# Mapping a designed minibinder surface against PurS

## The starting interface

The target was phosphoribosylformylglycinamidine synthase subunit PurS from Dadabacteria bacterium, a small component of an enzyme in purine biosynthesis. The binder was an 84-residue helical minibinder. All structures, and all verdicts on whether a mutation helped or harmed binding, were computed, not measured.

Target sequence: MKQFSVKIEVKLKPVVLDPQGKAVLNALSGLGFSGVSDARVGKIVELTMEGASADEVGRKADEMCRKLLSNPVIEDSSVEITEK

Starting binder sequence: SSFSPAAASFLDVLFMTGNLEIIGKAFDENIGRFTKYDRKVLEELFSDYIKNNKKAIKEGKEVEYAKKGVKLYEERLEKLKALN

The starting design was modelled against two neighbouring stretches of the target: Val15 to Gln20, and Lys67 to Ile74. At the end of its helix 1, Phe15 lay against the target's Pro19 and Gln20. In the loop that followed, Thr17, Gly18 and Asn19 hydrogen-bonded to the backbone of the target's Lys67 and Leu68. Helix 3 supplied Asp48, bonded to the backbone of Leu17 on the target, and Tyr49, resting on the target's Ile74. Tyr65 of helix 4 covered Asn71, Pro72 and Val73 of the target and hydrogen-bonded to Asn71.

## Helix 3 and the first loop

The first candidate carried the mutation asparagine 53 to aspartate. Binding of the target by this binder after the mutation was predicted to have improved, and the candidate became the best design so far. Asn53, on helix 3, had rested on the target's Val73, whereas Asp53 only grazed it. Nearby, Asn52 gained contact with the target's Ile74, but Glu44 and Asp48 lost their contacts with Leu17. The contacts do not explain the gain.

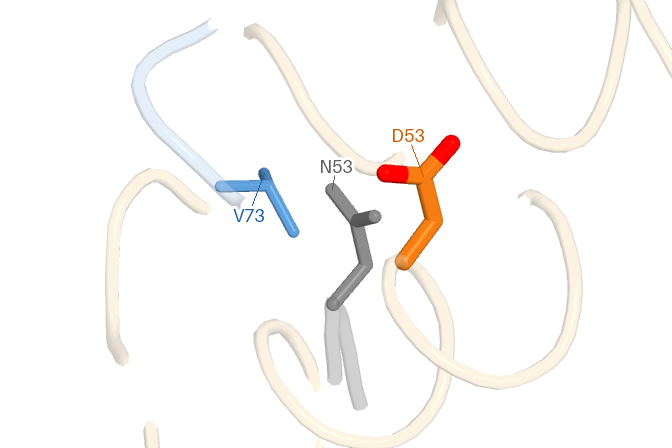
Close-up of asparagine 53 to aspartate beside the target's Val73, with the old side chain in gray, the new one in orange and the target in blue. The close-ups each come from a single predicted structure, whose polar contacts are dashed; the discussion ignores those that don't recur across predictions.

The next candidate combined threonine 17 to tyrosine, tyrosine 49 to methionine and aspartate 53 to leucine. Model output for these mutations: severely impaired binding to the target. The best design so far was unchanged. Thr17 had used its side chain to hydrogen-bond to the backbone of the target's Leu68, and Tyr49 had covered the target's Ile74. The new complex was not placed reliably, so its contacts could not be read and no single mutation could be blamed.

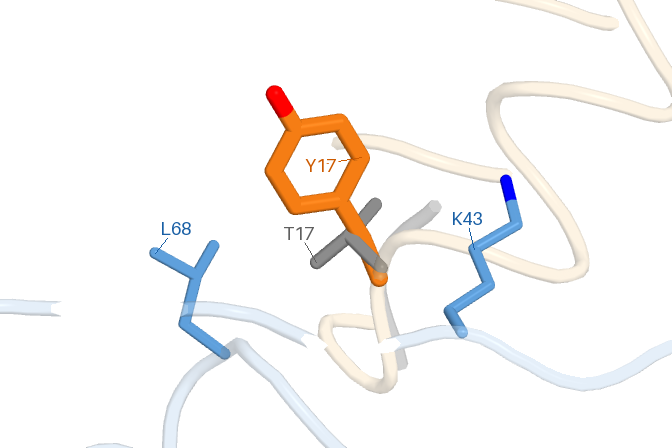
Close-up of threonine 17 to tyrosine, with the target's Lys43 and Leu68.

## Helix 4 and position 48

The following candidate paired tyrosine 65 to phenylalanine with glycine 69 to serine, both on helix 4. With this pair, the affinity of the binder for the target was predicted to rise, and both mutations were carried forward. Phe65 kept the contacts of Tyr65 with the target's Asn71, Pro72 and Val73, while residue 69 had no lasting contact in either form. Elsewhere, Glu44 and Asp48 regained their contacts with the target's Leu17, and Asn52 lost Ile74. A less polar ring may suit the proline and valine, though the two mutations were not separated.

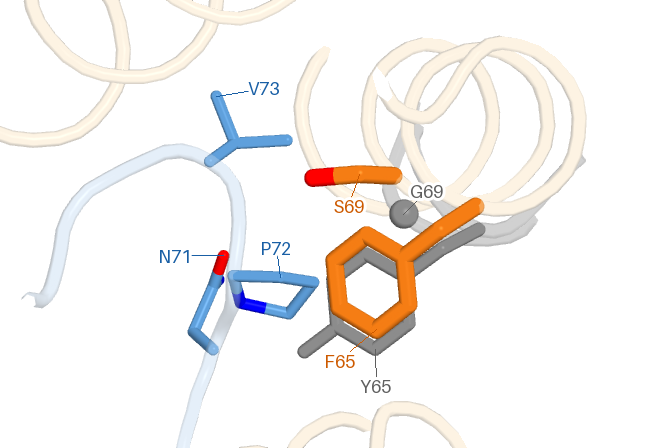
Close-up of tyrosine 65 to phenylalanine and glycine 69 to serine, with the target's Asn71, Pro72 and Val73.

Isoleucine 22 to leucine and aspartate 48 to tyrosine were then introduced together. Binding of the target by this binder after the two mutations was predicted to have deteriorated, so neither was kept. Residue 22 merely grazed the target's Leu68 before and after. Tyr48 kept the hydrogen bond to the backbone of the target's Leu17 and reached Val16 and Pro19 as well. However, Phe15 lost contact with Pro19, Glu44 with Leu17 and Tyr49 with Val16. These losses among neighbours may have outweighed the larger side chain's gains.

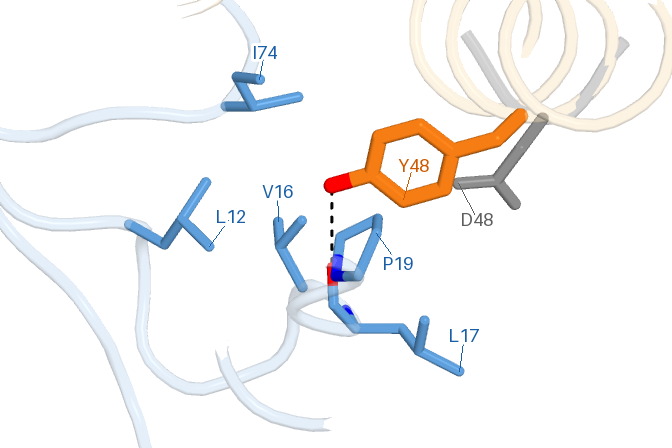
Close-up of aspartate 48 to tyrosine, the old binder laid onto the new pose, with the target's Leu12, Val16, Leu17, Pro19 and Ile74.

A single mutation, phenylalanine 65 to asparagine, came next. Model output for this mutation: severely impaired binding to the target. The best design so far stood. Phe65 had covered the target's Asn71, Pro72 and Val73; Asn65 only brushed the last two, and Ala56 also lost its contact with Val73. The likely reason is that a small polar side chain cannot replace the apolar surface of an aromatic ring here.

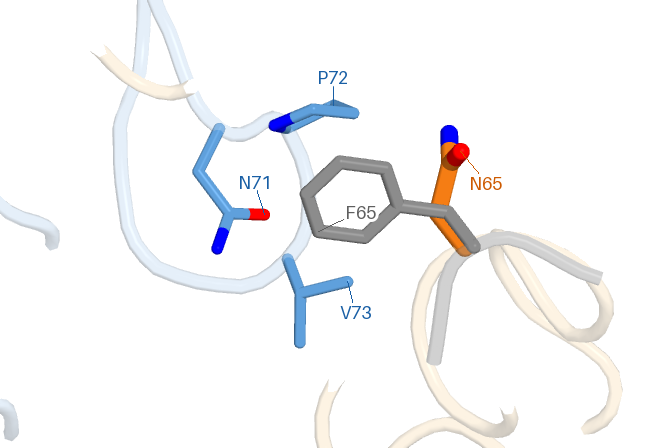
Close-up of phenylalanine 65 to asparagine, with the target's Asn71, Pro72 and Val73.

## The glutamates and the middle of helix 3

Another candidate joined glutamate 44 to isoleucine, on helix 3, with glutamate 62 to methionine, in the loop before helix 4. With both mutations, the affinity of the binder for the target was predicted to fall sharply, and they were dropped. Ile44 nearly lost the contact that Glu44 had made with the target's Leu17. Met62 kept Glu62's contact with the target's Pro72 and added Val73. The extra apolar contact evidently did not compensate, but the two effects could not be divided.

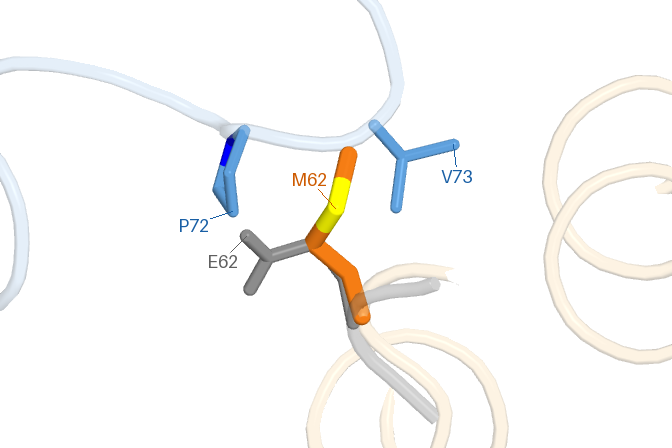
Close-up of glutamate 62 to methionine, with the target's Pro72 and Val73.

The next set was glycine 24 to lysine, aspartate 48 to tyrosine and asparagine 52 to valine. Binding of the target by this binder after the three mutations was predicted to have improved, and all three entered the best design so far. Lys24 made no lasting contact. Tyr48 again covered the target's Val16 and Leu17 and kept the hydrogen bond to the Leu17 backbone, while Val52 only grazed Val73 and Ile74. Glu44, Leu45 and Tyr49 each lost a contact. Tyrosine 48 had accompanied a decline earlier, so its value seems to depend on its companions, and the contacts do not show which of them mattered.

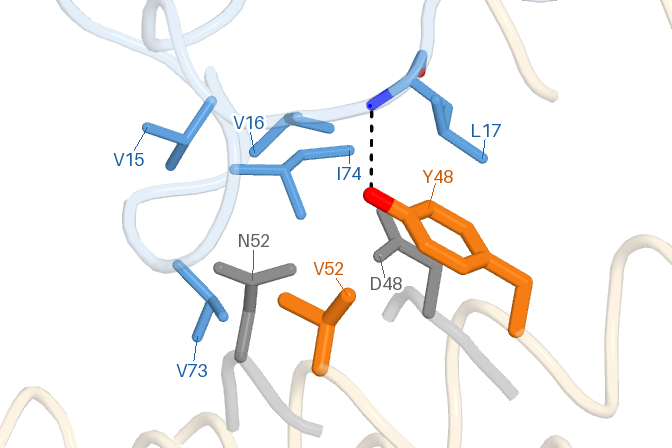
Close-up of aspartate 48 to tyrosine and asparagine 52 to valine, with the target's Val15, Val16, Leu17, Val73 and Ile74.

Tyrosine 48 to phenylalanine was then tested alone. Model output for this mutation: severely impaired binding to the target. Tyr48 was retained. Phe48 still lay against the target's Val16 and Leu17, and Leu45 regained Pro19, but the hydrogen bond to the Leu17 backbone was gone. Since phenylalanine lacks only tyrosine's hydroxyl group, that lost bond is the likeliest cause.

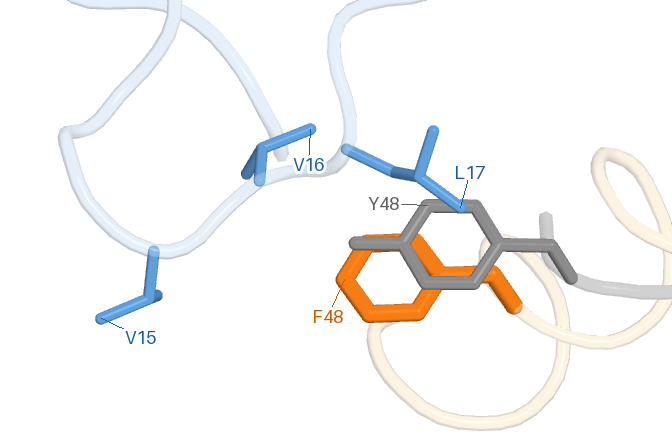
Close-up of tyrosine 48 to phenylalanine, with the target's Val15, Val16 and Leu17.

## The loop after helix 1

Threonine 17 to isoleucine was combined with aspartate 53 to glutamate. With these mutations, the affinity of the binder for the target was predicted to fall sharply, and the best design so far remained in place. Ile17 rested on the target's Leu68 but lost the side-chain hydrogen bond to its backbone, which an isoleucine cannot form. Glu53, by contrast, gained a hydrogen bond to the target's Asn71 and contact with Val73. The lost bond may have contributed, although the pair was not separated.

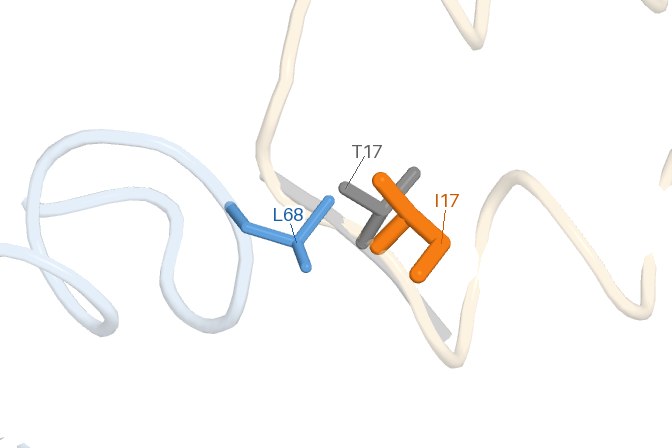
Close-up of threonine 17 to isoleucine, with the target's Leu68.

Asparagine 19 to serine and aspartate 53 to lysine formed the next pair. Binding of the target by this binder after the pair was predicted to have deteriorated greatly, and neither mutation was adopted. Asn19 had hydrogen-bonded through its side chain to the backbone of the target's Lys67 and had lain against Leu68. No reliable placement emerged for the new complex, so the contacts offered no explanation.

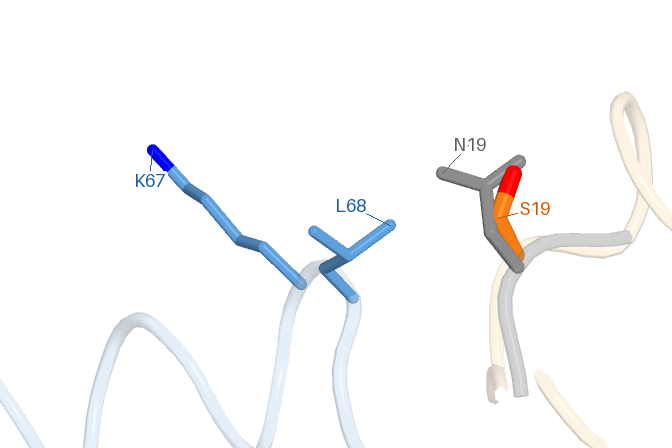
Close-up of asparagine 19 to serine, with the target's Lys67 and Leu68.

Phenylalanine 15 to histidine, glycine 18 to asparagine and aspartate 53 to methionine were then made together. Model output for the trio: severely impaired binding to the target. The best design so far was kept. His15 held the target's Gln20 but lost Pro19. Asn18 kept the backbone bond to Leu68 and added hydrogen bonds to the backbones of Arg66 and Ser70, while Met53 rested on Val73. Yet Met16 lost its bond to the target's Lys43, and Asn19 lost its contacts with Lys67 and Leu68. New contacts may have come at the expense of established ones.

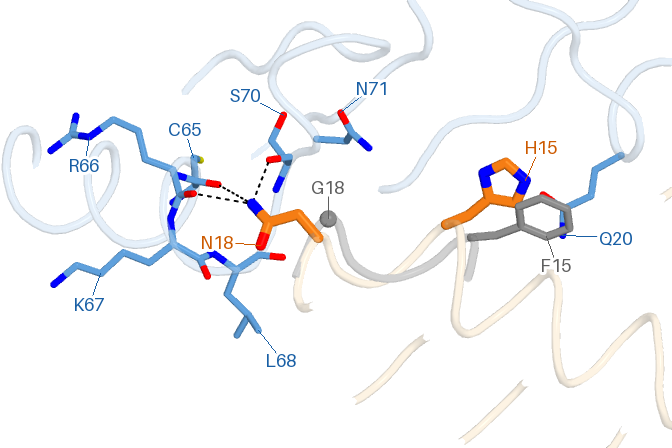
Close-up of glycine 18 to asparagine and phenylalanine 15 to histidine, with the target's Gln20, Cys65, Arg66, Lys67, Leu68, Ser70 and Asn71.

## Aromatic contacts at positions 49 and 15

Tyrosine 49 to tryptophan was paired with glutamate 62 to phenylalanine. With this pair, the affinity of the binder for the target was predicted to fall sharply, and both were set aside. Trp49 still covered the target's Ile74, and Phe62 touched Val73 in addition to Pro72. Nothing in these contacts accounts for the decline.

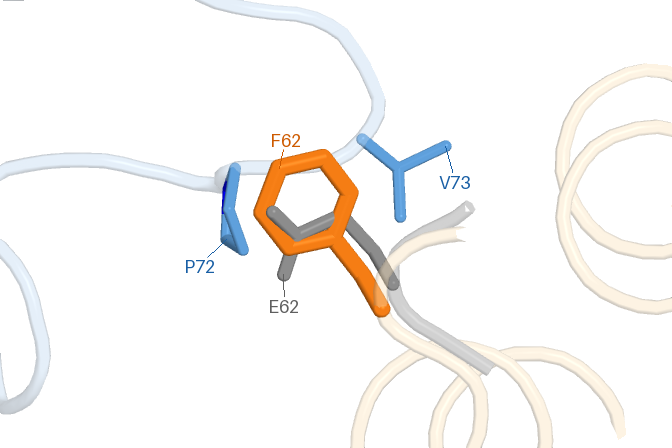
Close-up of glutamate 62 to phenylalanine, with the target's Pro72 and Val73.

Phenylalanine 15 to serine was examined alone. Binding of the target by this binder after the mutation was predicted to have deteriorated greatly, and Phe15 stayed. The backbone hydrogen bond to the target's Lys43 survived, but contact with Pro19 and Gln20 disappeared. Serine is probably too small to fill the place of the aromatic ring.

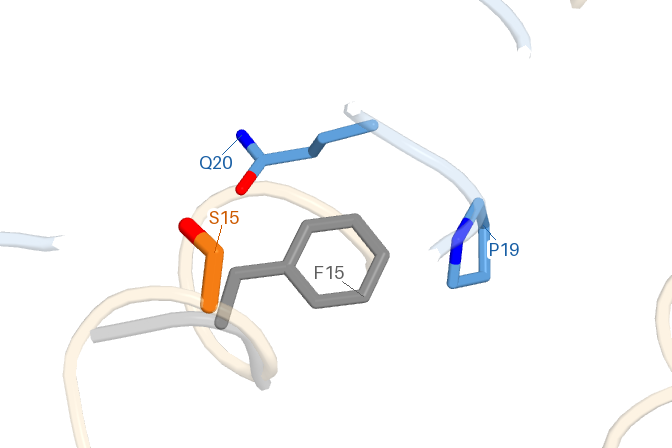
Close-up of phenylalanine 15 to serine, with the target's Pro19 and Gln20.

Phenylalanine 15 to glutamine, asparagine 19 to aspartate and tyrosine 49 to valine followed as a trio. Model output for these mutations: severely impaired binding to the target. None was carried forward. Gln15 formed hydrogen bonds to the target's Gln20 and the Gly42 backbone, but lost contact with Pro19. Asp19 only skimmed Lys67 and Leu68, Val49 lost Ile74, and Tyr48 lost its bond to the Leu17 backbone. The new polar contacts may not have repaid the lost apolar ones, though the shares remain unknown.

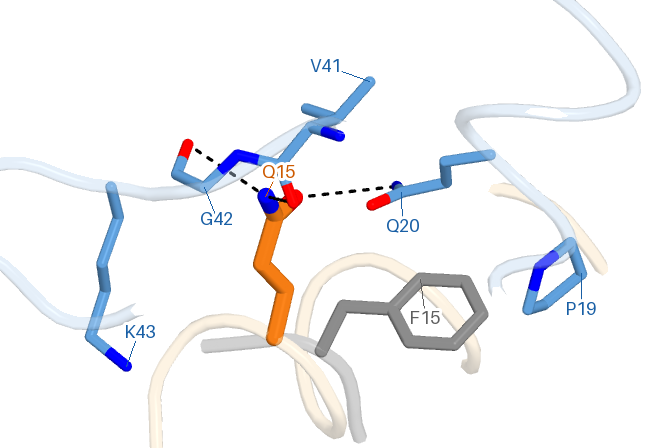
Close-up of phenylalanine 15 to glutamine, with the target's Pro19, Gln20, Val41, Gly42 and Lys43.

## Positions 48 and 65, and the loop glycine

Another candidate carried tyrosine 48 to glutamate and phenylalanine 65 to tyrosine. With both, the affinity of the binder for the target was predicted to fall sharply, and the best design so far was not replaced. Glu48 touched the target's Leu17 but lost Val16 and the hydrogen bond to the Leu17 backbone. Tyr65 kept all of Phe65's contacts and added a hydrogen bond to Asn71. The losses at position 48 are the more plausible cause, but the pair was not split.

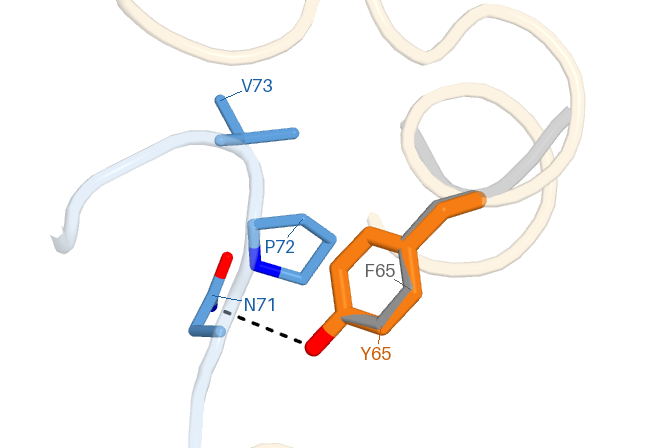
Close-up of phenylalanine 65 to tyrosine, with the target's Asn71, Pro72 and Val73.

Glycine 18 to histidine was combined with valine 52 to tyrosine and aspartate 53 to tyrosine. Binding of the target by this binder after the three mutations was predicted to have deteriorated greatly, and the best design so far stayed as it was. Gly18 had shared a backbone-to-backbone hydrogen bond with the target's Leu68, while Val52 and Asp53 had made only slight contacts. Three bulkier side chains may have been hard to accommodate, but the complex had no trustworthy placement from which to judge.

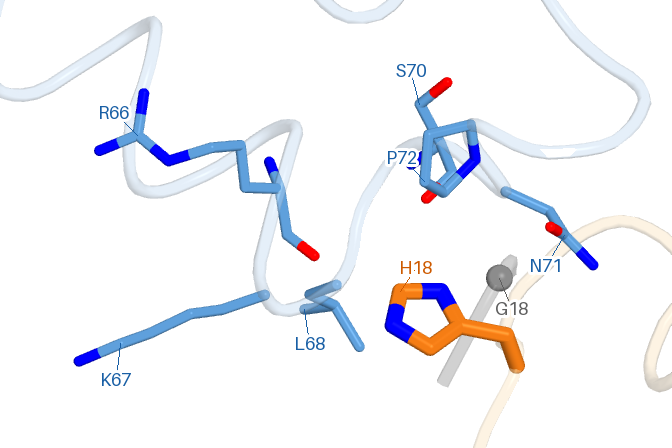
Close-up of glycine 18 to histidine, with the target's Arg66, Lys67, Leu68, Ser70, Asn71 and Pro72.

## The final complex

The overall best was therefore the candidate that had introduced Lys24, Tyr48 and Val52 on top of Asp53, Phe65 and Ser69. It was predicted to bind far better than the starting design, with a confidently modelled interface.

Final binder sequence: SSFSPAAASFLDVLFMTGNLEIIKKAFDENIGRFTKYDRKVLEELFSYYIKVDKKAIKEGKEVEFAKKSVKLYEERLEKLKALN

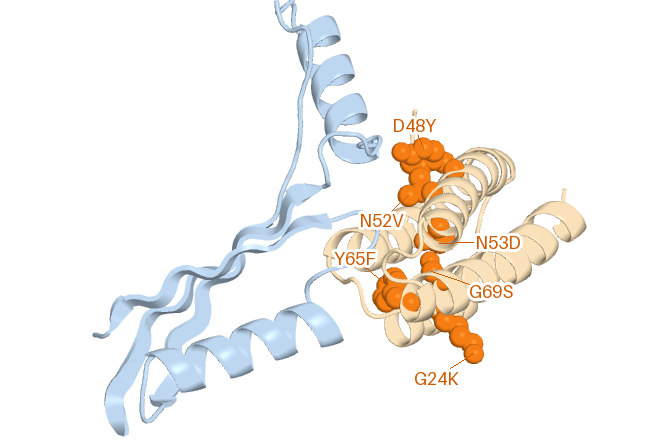
The whole final complex, with the target in pale blue, the binder in pale orange and the side chains that differ from the start as orange spheres.

## What this target wants from a binder

The predictions favor an aromatic side chain at two positions above all. Phe15 covers the target's Pro19 and Gln20, and Phe65 covers Asn71, Pro72 and Val73; replacing either alone with a small polar residue was costly. Whether phenylalanine truly surpasses tyrosine at position 65 is less certain, because both comparisons included a second mutation.

At position 48, the predictions favor tyrosine, which joins apolar contact with Val16 and Leu17 to a hydrogen bond with the Leu17 backbone. Its hydroxyl group appears essential in the final setting, but tyrosine helped only in some company.

In the loop, keeping Thr17, Gly18 and Asn19 is the safer course, since every candidate that altered them was predicted to do much worse. The same holds for Tyr49 against Ile74 and for Glu62 beside Pro72, where larger or more apolar replacements brought no benefit. These changes always came in combination, so the evidence is suggestive only. Aspartate at position 53 improved on asparagine by itself, and no candidate with another residue there did better, for reasons the contacts leave open.

What the predictions advise against is trading the established apolar contacts and backbone hydrogen bonds for a greater number of new contacts: several candidates gained contacts and were still expected to bind far less well.